User: The target is an antibiotic biosynthesis monooxygenase from an unclassified Shewanella, possibly just one domain of it, and the binder is an antibody Fv.

Target sequence: MNKVTLTGYILVPEAELKAVIEALKVHSQLTKQEPGCLSFSVTQDASNPFKFYVSETFKNQQAFDHHQQRTSHSNWALVSKNVSRHYQFNSLIKD

Starting Fv: VH: QVQLVQSGAEVKKPGSSVKVSCKASGGSILYFPISWVRQAPGQGLEWMGGIFLLEPHTNYAQKFQGRVTITADESTSTAYMELSSLRSEDTAVYYCARQALFDPNNTFWGQGTLVTVSS VL: DIQMTQSPSSLSASVGDRVTITCRASQSIFHDLNWYQQKPGKAPKLLIYAASKLQSGVPSRFSGSGSGTDFTLTISSLQPEDFATYYCQQDDLIKWTFGQGTKVEIK

Modelled complex:
Amino acid sequence: MNKVTLTGYILVPEAELKAVIEALKVHSQLTKQEPGCLSFSVTQDASNPFKFYVSETFKNQQAFDHHQQRTSHSNWALVSKNVSRHYQFNSLIKD
Amino acid sequence: QVQLVQSGAEVKKPGSSVKVSCKASGGSILYFPISWVRQAPGQGLEWMGGIFLLEPHTNYAQKFQGRVTITADESTSTAYMELSSLRSEDTAVYYCARQALFDPNNTFWGQGTLVTVSS
Amino acid sequence: DIQMTQSPSSLSASVGDRVTITCRASQSIFHDLNWYQQKPGKAPKLLIYAASKLQSGVPSRFSGSGSGTDFTLTISSLQPEDFATYYCQQDDLIKWTFGQGTKVEIK
């Protein structure tokens, strides 16, 4: 089973920054509780407060699909609807 | 580059208060949390609390609750830490640190402010 | 509040030695643990974040491992500039908690 890695960044509209930060806290906690989540990091850029780097690793495609399904029905999906996403997906055969 | 410059060393009497300033240059304090950490002579690092201007509440370590007040002035890009009812054990170097939210790898530290409490 | 316990409190080592410092959290903190280096009279310097990720500009002889409650900082070949005090830190969005520190001294 190949690990699934998502990396990249999001851009948050200034007017929505506070709401997105609050929703990110909950989204992070829920993602870290998923058994197939091996690592999860969302970090604000040091210079651009509206840019957040994303790095996530899941045990396999099934774990990642479960994460996407849970996320699509969550408050995070609602709050982050205007966030632009700039992602790359990588499937890792070895750790 | 972000730089944090703290106010100078202070000598205080027991029972008084001290207010240490931390001015950020090269970056905003509105969108990034500011934390305060102290270190008594020969001792470890101790988090006191922090402020994030986008959230209405400051966070204080339980040990300092009731004695510490952390504020910030966006217009001057300056954070403040005030510690009241000073005791000799409050003698320490006080640091401010600015962190990108969720990202310790982009933490910037001030140079430290020595506060000496002596009778 | 979470307690962070480092071991050992101090150690003596020679240049070239492999040094291992451990940190235990009182409850699971996932991989949300950082390692700092501090030299006398200086502010702490971040070495490792997210348990195992090396901060930019930090030499590759430093590495971190662990998740959950048990974490390790390793210096593979100690250099003269590595004599310092090392702190683990739990990085909760709300609060920071530091371990008590491990002083690494020259033998």

Where is the site?

Model: It spans the target's helical surface from E14 to Q33, the strand V42 to Q44, the loop D45 to F50, and F52 on the next strand. Numbering is sequential along each chain, with no antibody scheme applied. Nothing here is assayed: all structures and effects on binding are model predictions.

User: With the starting design as the template, is heavy-chain Y31G plus F102L a gain or a loss for binding?

Model: A predicted loss. In the template, Y31 of CDR-H1 hydrogen-bonds to target E14 and rests against L17, P49 and F50. F102 of CDR-H3 nestles among target L24, K25, V42, T43 and F52. The variant cannot be placed reliably. Losing aromatic surface is a plausible cause, but this round cannot divide the blame between the substitutions.

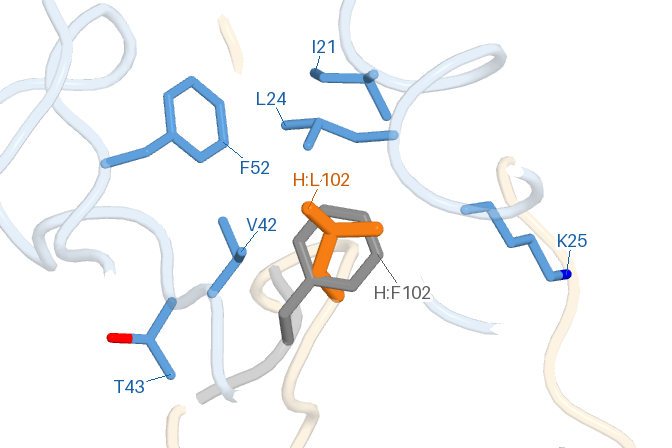
Heavy-chain F102L, with the old side chain gray, the new one orange, and target residues including L24, K25, V42 and F52 blue. In every panel, a dashed line is a polar contact in that particular model; the discussion ignores those that don't recur across predictions.

User: Is heavy-chain L101Y deleterious to binding?

Model: Yes, it is predicted to be. L101, in CDR-H3, lies against target I21 and Q44, and its backbone hydrogen-bonds to Q44. With tyrosine, the binding mode becomes uncertain. Either the ring's bulk or its polar hydroxyl might suit this spot poorly.

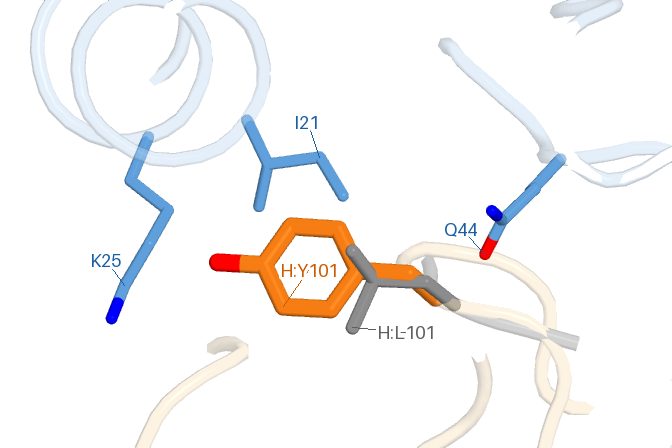
Heavy-chain L101Y with target I21, K25 and Q44.

User: Should I expect heavy-chain L101F to boost binding?

Model: Yes, a large boost is predicted, and this becomes the template. F101 keeps leucine's contacts with target I21 and Q44, backbone hydrogen bonds included. The ring probably fills the space better, which suggests that tyrosine's trouble is its hydroxyl.

The surroundings shift too. Heavy-chain E55 gives up its salt bridge to target K25 and meets K18, while light-chain D92 pairs with K25. Heavy-chain Y31 settles against target E14, and light-chain F30 and H31 come away from target S39.

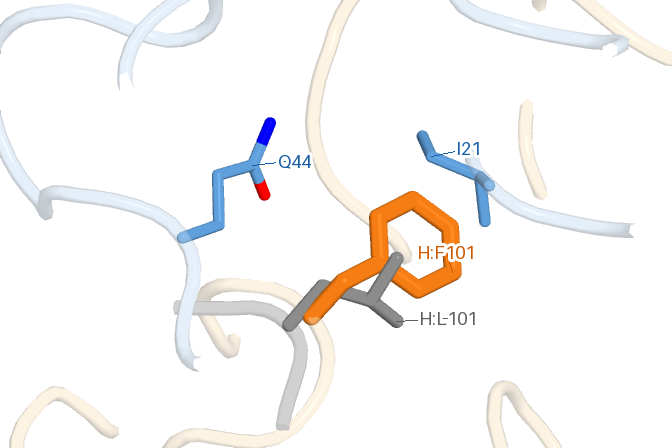
Heavy-chain L101F with target I21 and Q44.

User: Say we engineer light-chain D32S and L93A together. Gain, loss, or no real change?

Model: A large predicted loss. D32, in CDR-L1, forms a salt bridge with target K32, and L93, in CDR-L3, leans on target K25. Neither smaller replacement keeps a lasting hold on the target. Leucine can cover the hydrocarbon part of a lysine, which alanine may be too short to reach, but neither substitution is isolated here.

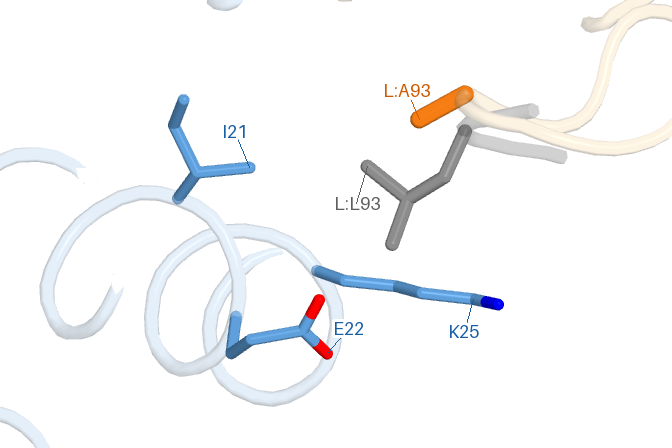
Light-chain L93A with target I21, E22 and K25.

User: Is heavy-chain F102I a downgrade from the template?

Model: Yes, a steep predicted downgrade. F102 now touches target I21 as well as L24, K25, V42, T43 and F52, spanning helix and sheet. The isoleucine variant has no dependable placement. Being hydrophobic seems insufficient here, and the reach and flat face of a ring probably matter.

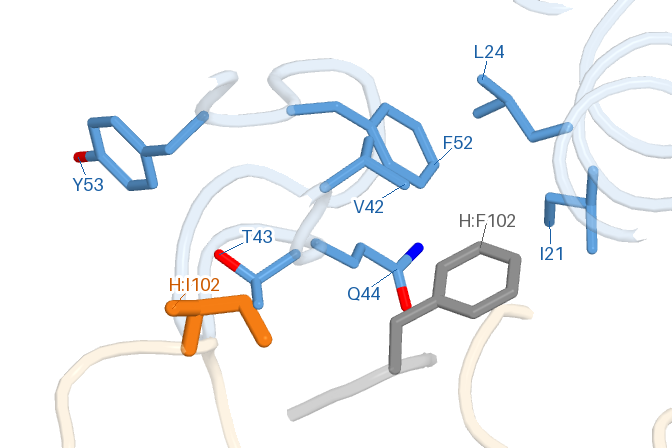
Heavy-chain F102I laid onto the earlier design's pose, with target residues including I21, L24, V42 and F52.

User: Does heavy-chain F32M impair binding?

Model: No, predicted binding is left about intact, and the template stays. At this CDR-H1 position, methionine lies against target Q44, A46 and P49 just as phenylalanine does, and heavy-chain F52 picks up a contact with target K18. A long, flexible nonpolar side chain can apparently stand in for this ring.

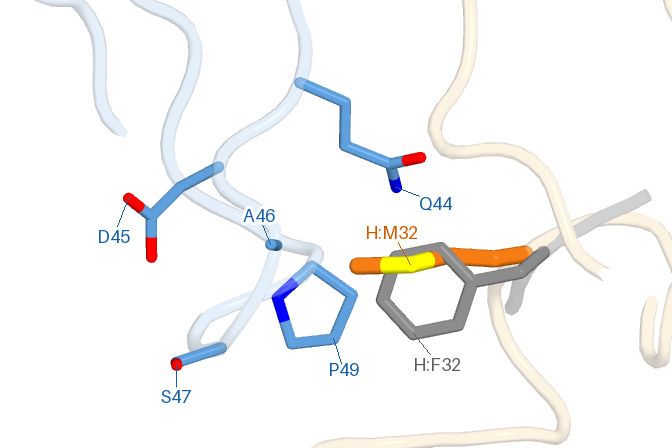
Heavy-chain F32M with target Q44 through S47 and P49.

User: In your view, is heavy-chain Y31D a gain or a loss?

Model: Seemingly a large loss, going by the prediction. Y31 covers target E14, L17, P49 and F50 and hydrogen-bonds to E14, while its backbone bonds to Q44. With aspartate, the model cannot settle on a complex. The substitution removes the ring and brings a negative charge near E14, and both probably hurt.

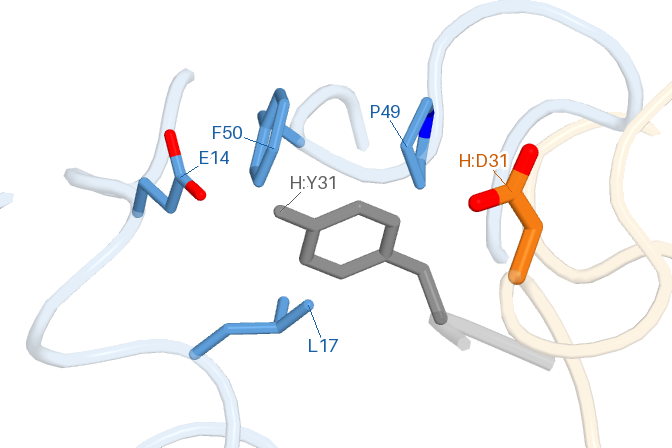
Heavy-chain Y31D laid onto the earlier design's pose, with target E14, L17, P49 and F50.

User: Is heavy-chain F101I deleterious?

Model: Yes, strongly so in the prediction. The template's fit against target I21 and Q44 gives way to an uncertain pose. Since leucine is accepted here, the missing ring cannot be the whole explanation. Isoleucine branches right beside the backbone, which may disturb the hydrogen bonds that this backbone makes with Q44.

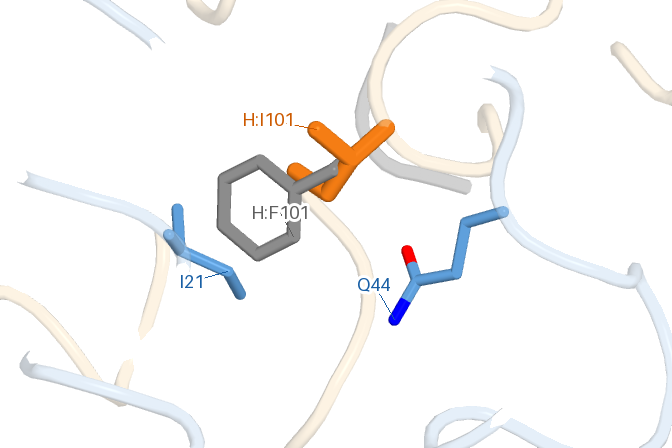
Heavy-chain F101I with target I21 and Q44.

User: Should I expect light-chain D32N to boost binding?

Model: Yes, the model predicts a boost, and this is the new template. The salt bridge to target K32 disappears and asparagine finds no stable partner on the target, so the contacts do not explain the gain. The bridge does look dispensable, which suggests that the earlier D32S and L93A loss comes from the alanine, from serine specifically, or from their combination.

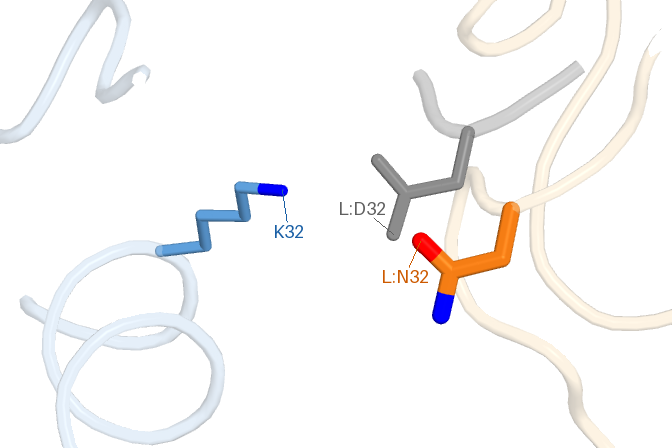
Light-chain D32N with target K32.

User: Say we put in heavy-chain N106I. Gain, loss, or no real change?

Model: A heavy predicted loss. N106, in CDR-H3, sits against target A46, and the isoleucine variant yields no trustworthy pose. That modest contact hardly accounts for so large an effect. Asparagine may help shape the loop in a way that a branched, nonpolar residue cannot.

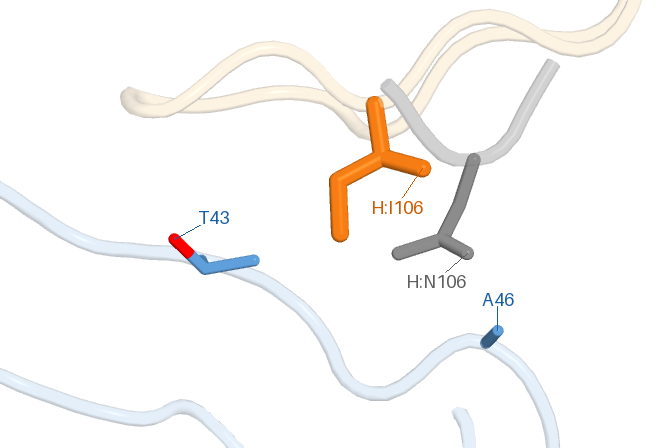
Heavy-chain N106I with target T43 and A46.

User: Should heavy-chain L54F count as a downgrade from the template?

Model: No, it is predicted to be essentially a lateral move, and is not carried forward from this round. L54, in CDR-H2, touches target L17. Phenylalanine keeps that contact and reaches E14, while light-chain F30 gains a contact with target Q33. There seems to be room for a ring, but extra contacts need not mean better predicted binding.

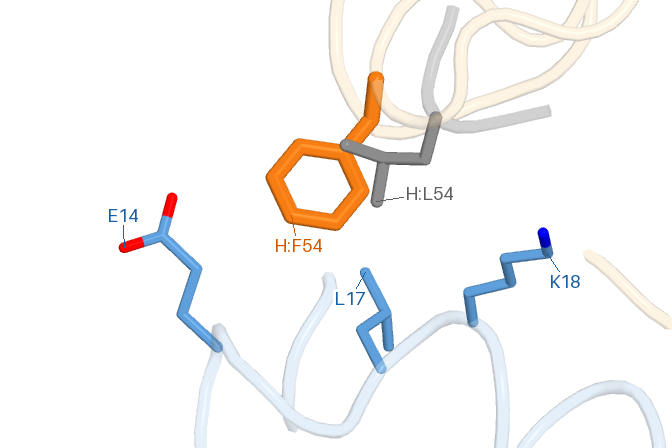
Heavy-chain L54F with target E14, L17 and K18.

User: Does heavy-chain F32D impair binding?

Model: Yes, predicted binding is badly impaired. F32 lines target Q44, A46 and P49, whereas the aspartate variant has no well-defined position on the target. A short, charged side chain probably covers this loop poorly and is costly to shield from water.

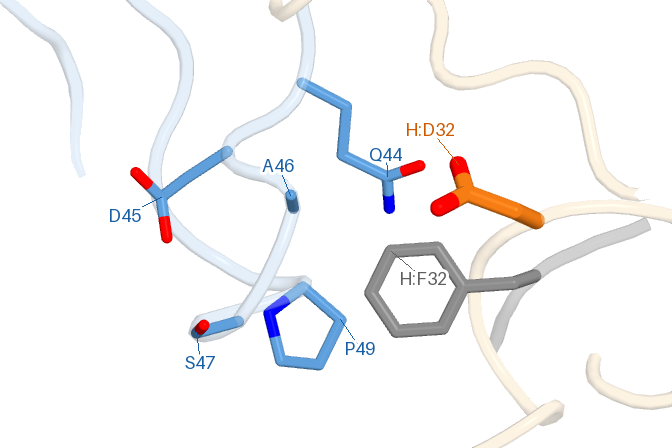
Heavy-chain F32D laid onto the earlier design's pose, with target Q44 through S47 and P49.

User: Would you call heavy-chain F32N a gain or a loss?

Model: A large loss, by the model's account. Again the ring's contacts with target Q44, A46 and P49 give way to an unresolved pose. Asparagine is neutral, so charge alone is unlikely to explain the aspartate result. Taken with methionine, these substitutions suggest that the position needs length and nonpolar surface.

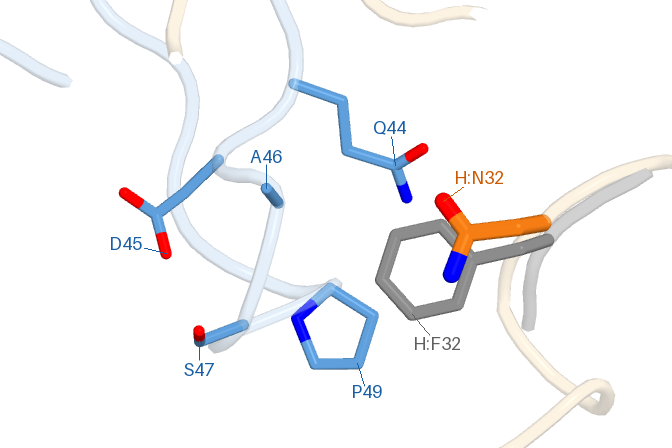
Heavy-chain F32N laid onto the earlier design's pose, with target Q44 through S47 and P49.

User: Is heavy-chain F102Y deleterious to binding?

Model: Yes, the prediction is unfavorable. In this template, F102 contacts target I21, L24, K25 and F52. Tyrosine keeps the helix contacts and adds hydrogen bonds to the backbone of I21 and K25, but it loses target F52, and light-chain L93 slips off K25. Accommodating the hydroxyl may displace the ring, at a cost the new bonds do not repay.

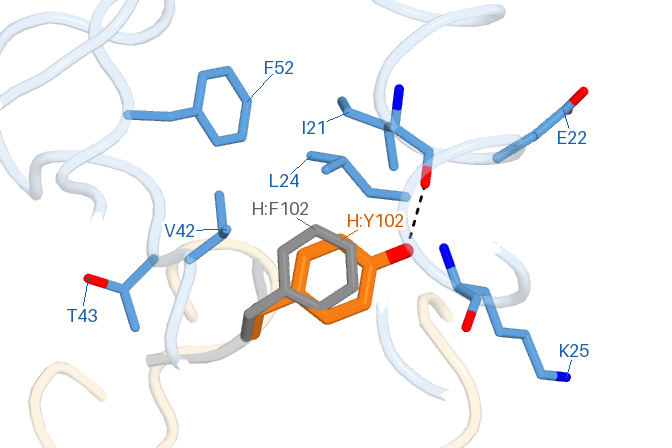
Heavy-chain F102Y with target residues including I21, L24, K25 and F52.

User: Should I expect a boost from heavy-chain R98F?

Model: No, expect a sharp decline in modelled binding. R98, at the base of CDR-H3, hydrogen-bonds to the backbone of target A46. Phenylalanine cannot make that bond and keeps no consistent target contact, and heavy-chain N106 also loses touch with A46. The arginine may both hold the target loop and help position CDR-H3.

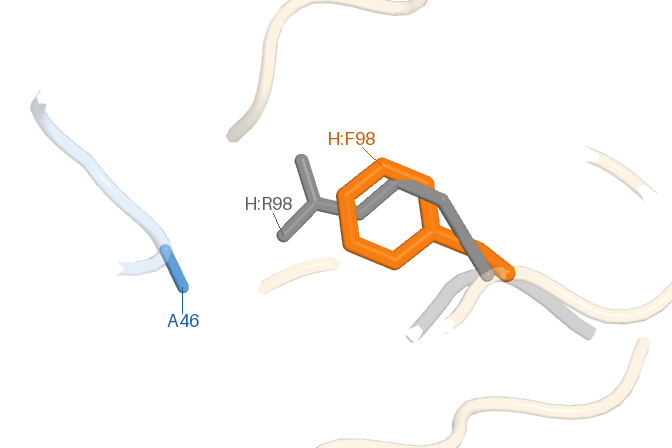
Heavy-chain R98F with target A46.

User: Say we engineer in light-chain D92F. Gain, loss, or no real change?

Model: Loss, and the model makes it a large one. D92, in CDR-L3, forms a salt bridge with target K25, and with phenylalanine the complex is no longer placed with any certainty. This charge pair may matter more than the one to target K32, although the ring's bulk could also be responsible.

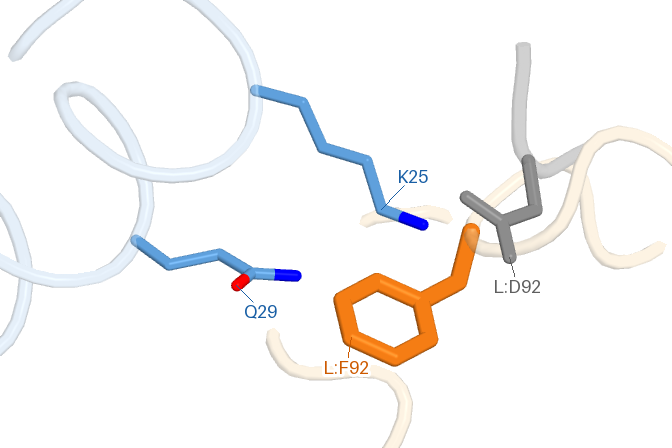
Light-chain D92F laid onto the earlier design's pose, with target K25 and Q29.

User: Is heavy-chain F32Y together with L54F a downgrade from the template?

Model: No, it is a predicted upgrade, and both substitutions enter the template. Y32 keeps the contacts with target Q44, A46 and P49, extends to D45, and hydrogen-bonds to the backbone of D45 and A46. F54 again adds target E14 to its contact with L17.

L54F alone is about neutral on the same template, so the gain probably involves Y32, either by itself or in cooperation with F54. Tyrosine seems to preserve the broad surface that aspartate and asparagine lack while offering a hydroxyl to the loop's backbone.

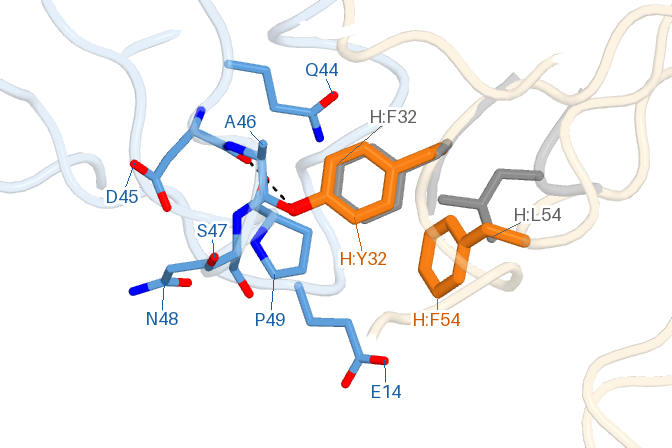
Heavy-chain F32Y and L54F with target E14 and Q44 through P49.

User: Does heavy-chain E55Q impair binding?

Model: Yes, the model has binding impaired, so E55 stays. This CDR-H2 glutamate lies against target K18 and forms a salt bridge with it. Glutamine still touches K18 and gains a hydrogen bond to target E22, but that apparently does not make up for the lost charge pair.

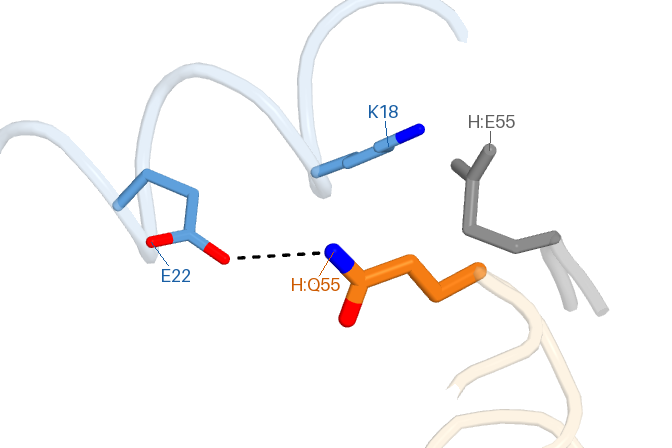
Heavy-chain E55Q with target K18 and E22.

User: Which design comes out best overall?

Model: The one carrying heavy-chain F32Y, L54F and L101F with light-chain D32N. It is predicted to bind far better than the start, and its interface is modelled with confidence.

Final Fv: VH: QVQLVQSGAEVKKPGSSVKVSCKASGGSILYYPISWVRQAPGQGLEWMGGIFLFEPHTNYAQKFQGRVTITADESTSTAYMELSSLRSEDTAVYYCARQAFFDPNNTFWGQGTLVTVSS VL: DIQMTQSPSSLSASVGDRVTITCRASQSIFHNLNWYQQKPGKAPKLLIYAASKLQSGVPSRFSGSGSGTDFTLTISSLQPEDFATYYCQQDDLIKWTFGQGTKVEIK

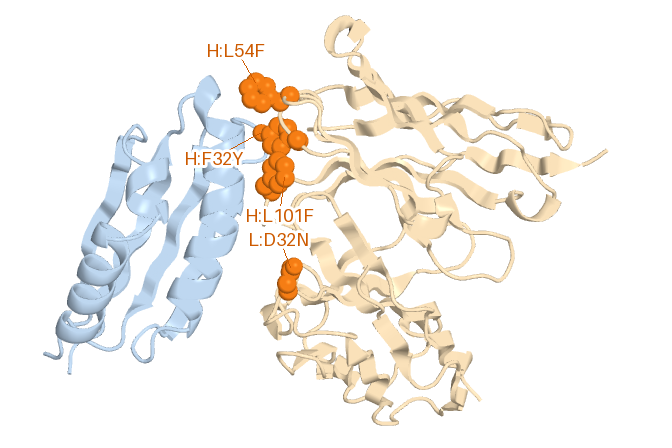
The whole final complex, with the target pale blue, the binder pale orange, and side chains that differ from the start as orange spheres.

User: What does this target want from a binder?

Model: The predictions favor phenylalanines at heavy-chain 101 and 102, covering target I21, L24, K25, Q44 and F52, with the backbone of 101 bonded to Q44. Tyrosine and isoleucine are disfavored at both positions.

Around the target loop, they favor heavy-chain Y31 between L17, P49 and F50 with a hydrogen bond to E14, and a large side chain at heavy-chain 32. Tyrosine there, paired with F54, does best. Heavy-chain R98 and N106 are worth keeping beside target A46, while heavy-chain 54 accepts leucine or phenylalanine.

On the helix, they favor acidic partners for the lysines: heavy-chain E55 for target K18 and light-chain D92 for target K25. Light-chain L93 also covers K25, though its contribution is not isolated. Target K32 appears to need no such partner, since light-chain 32 does better as asparagine.

The predictions argue against aspartate at heavy-chain 31, short polar residues at heavy-chain 32, and trading a close nonpolar fit or the K18 salt bridge for new hydrogen bonds.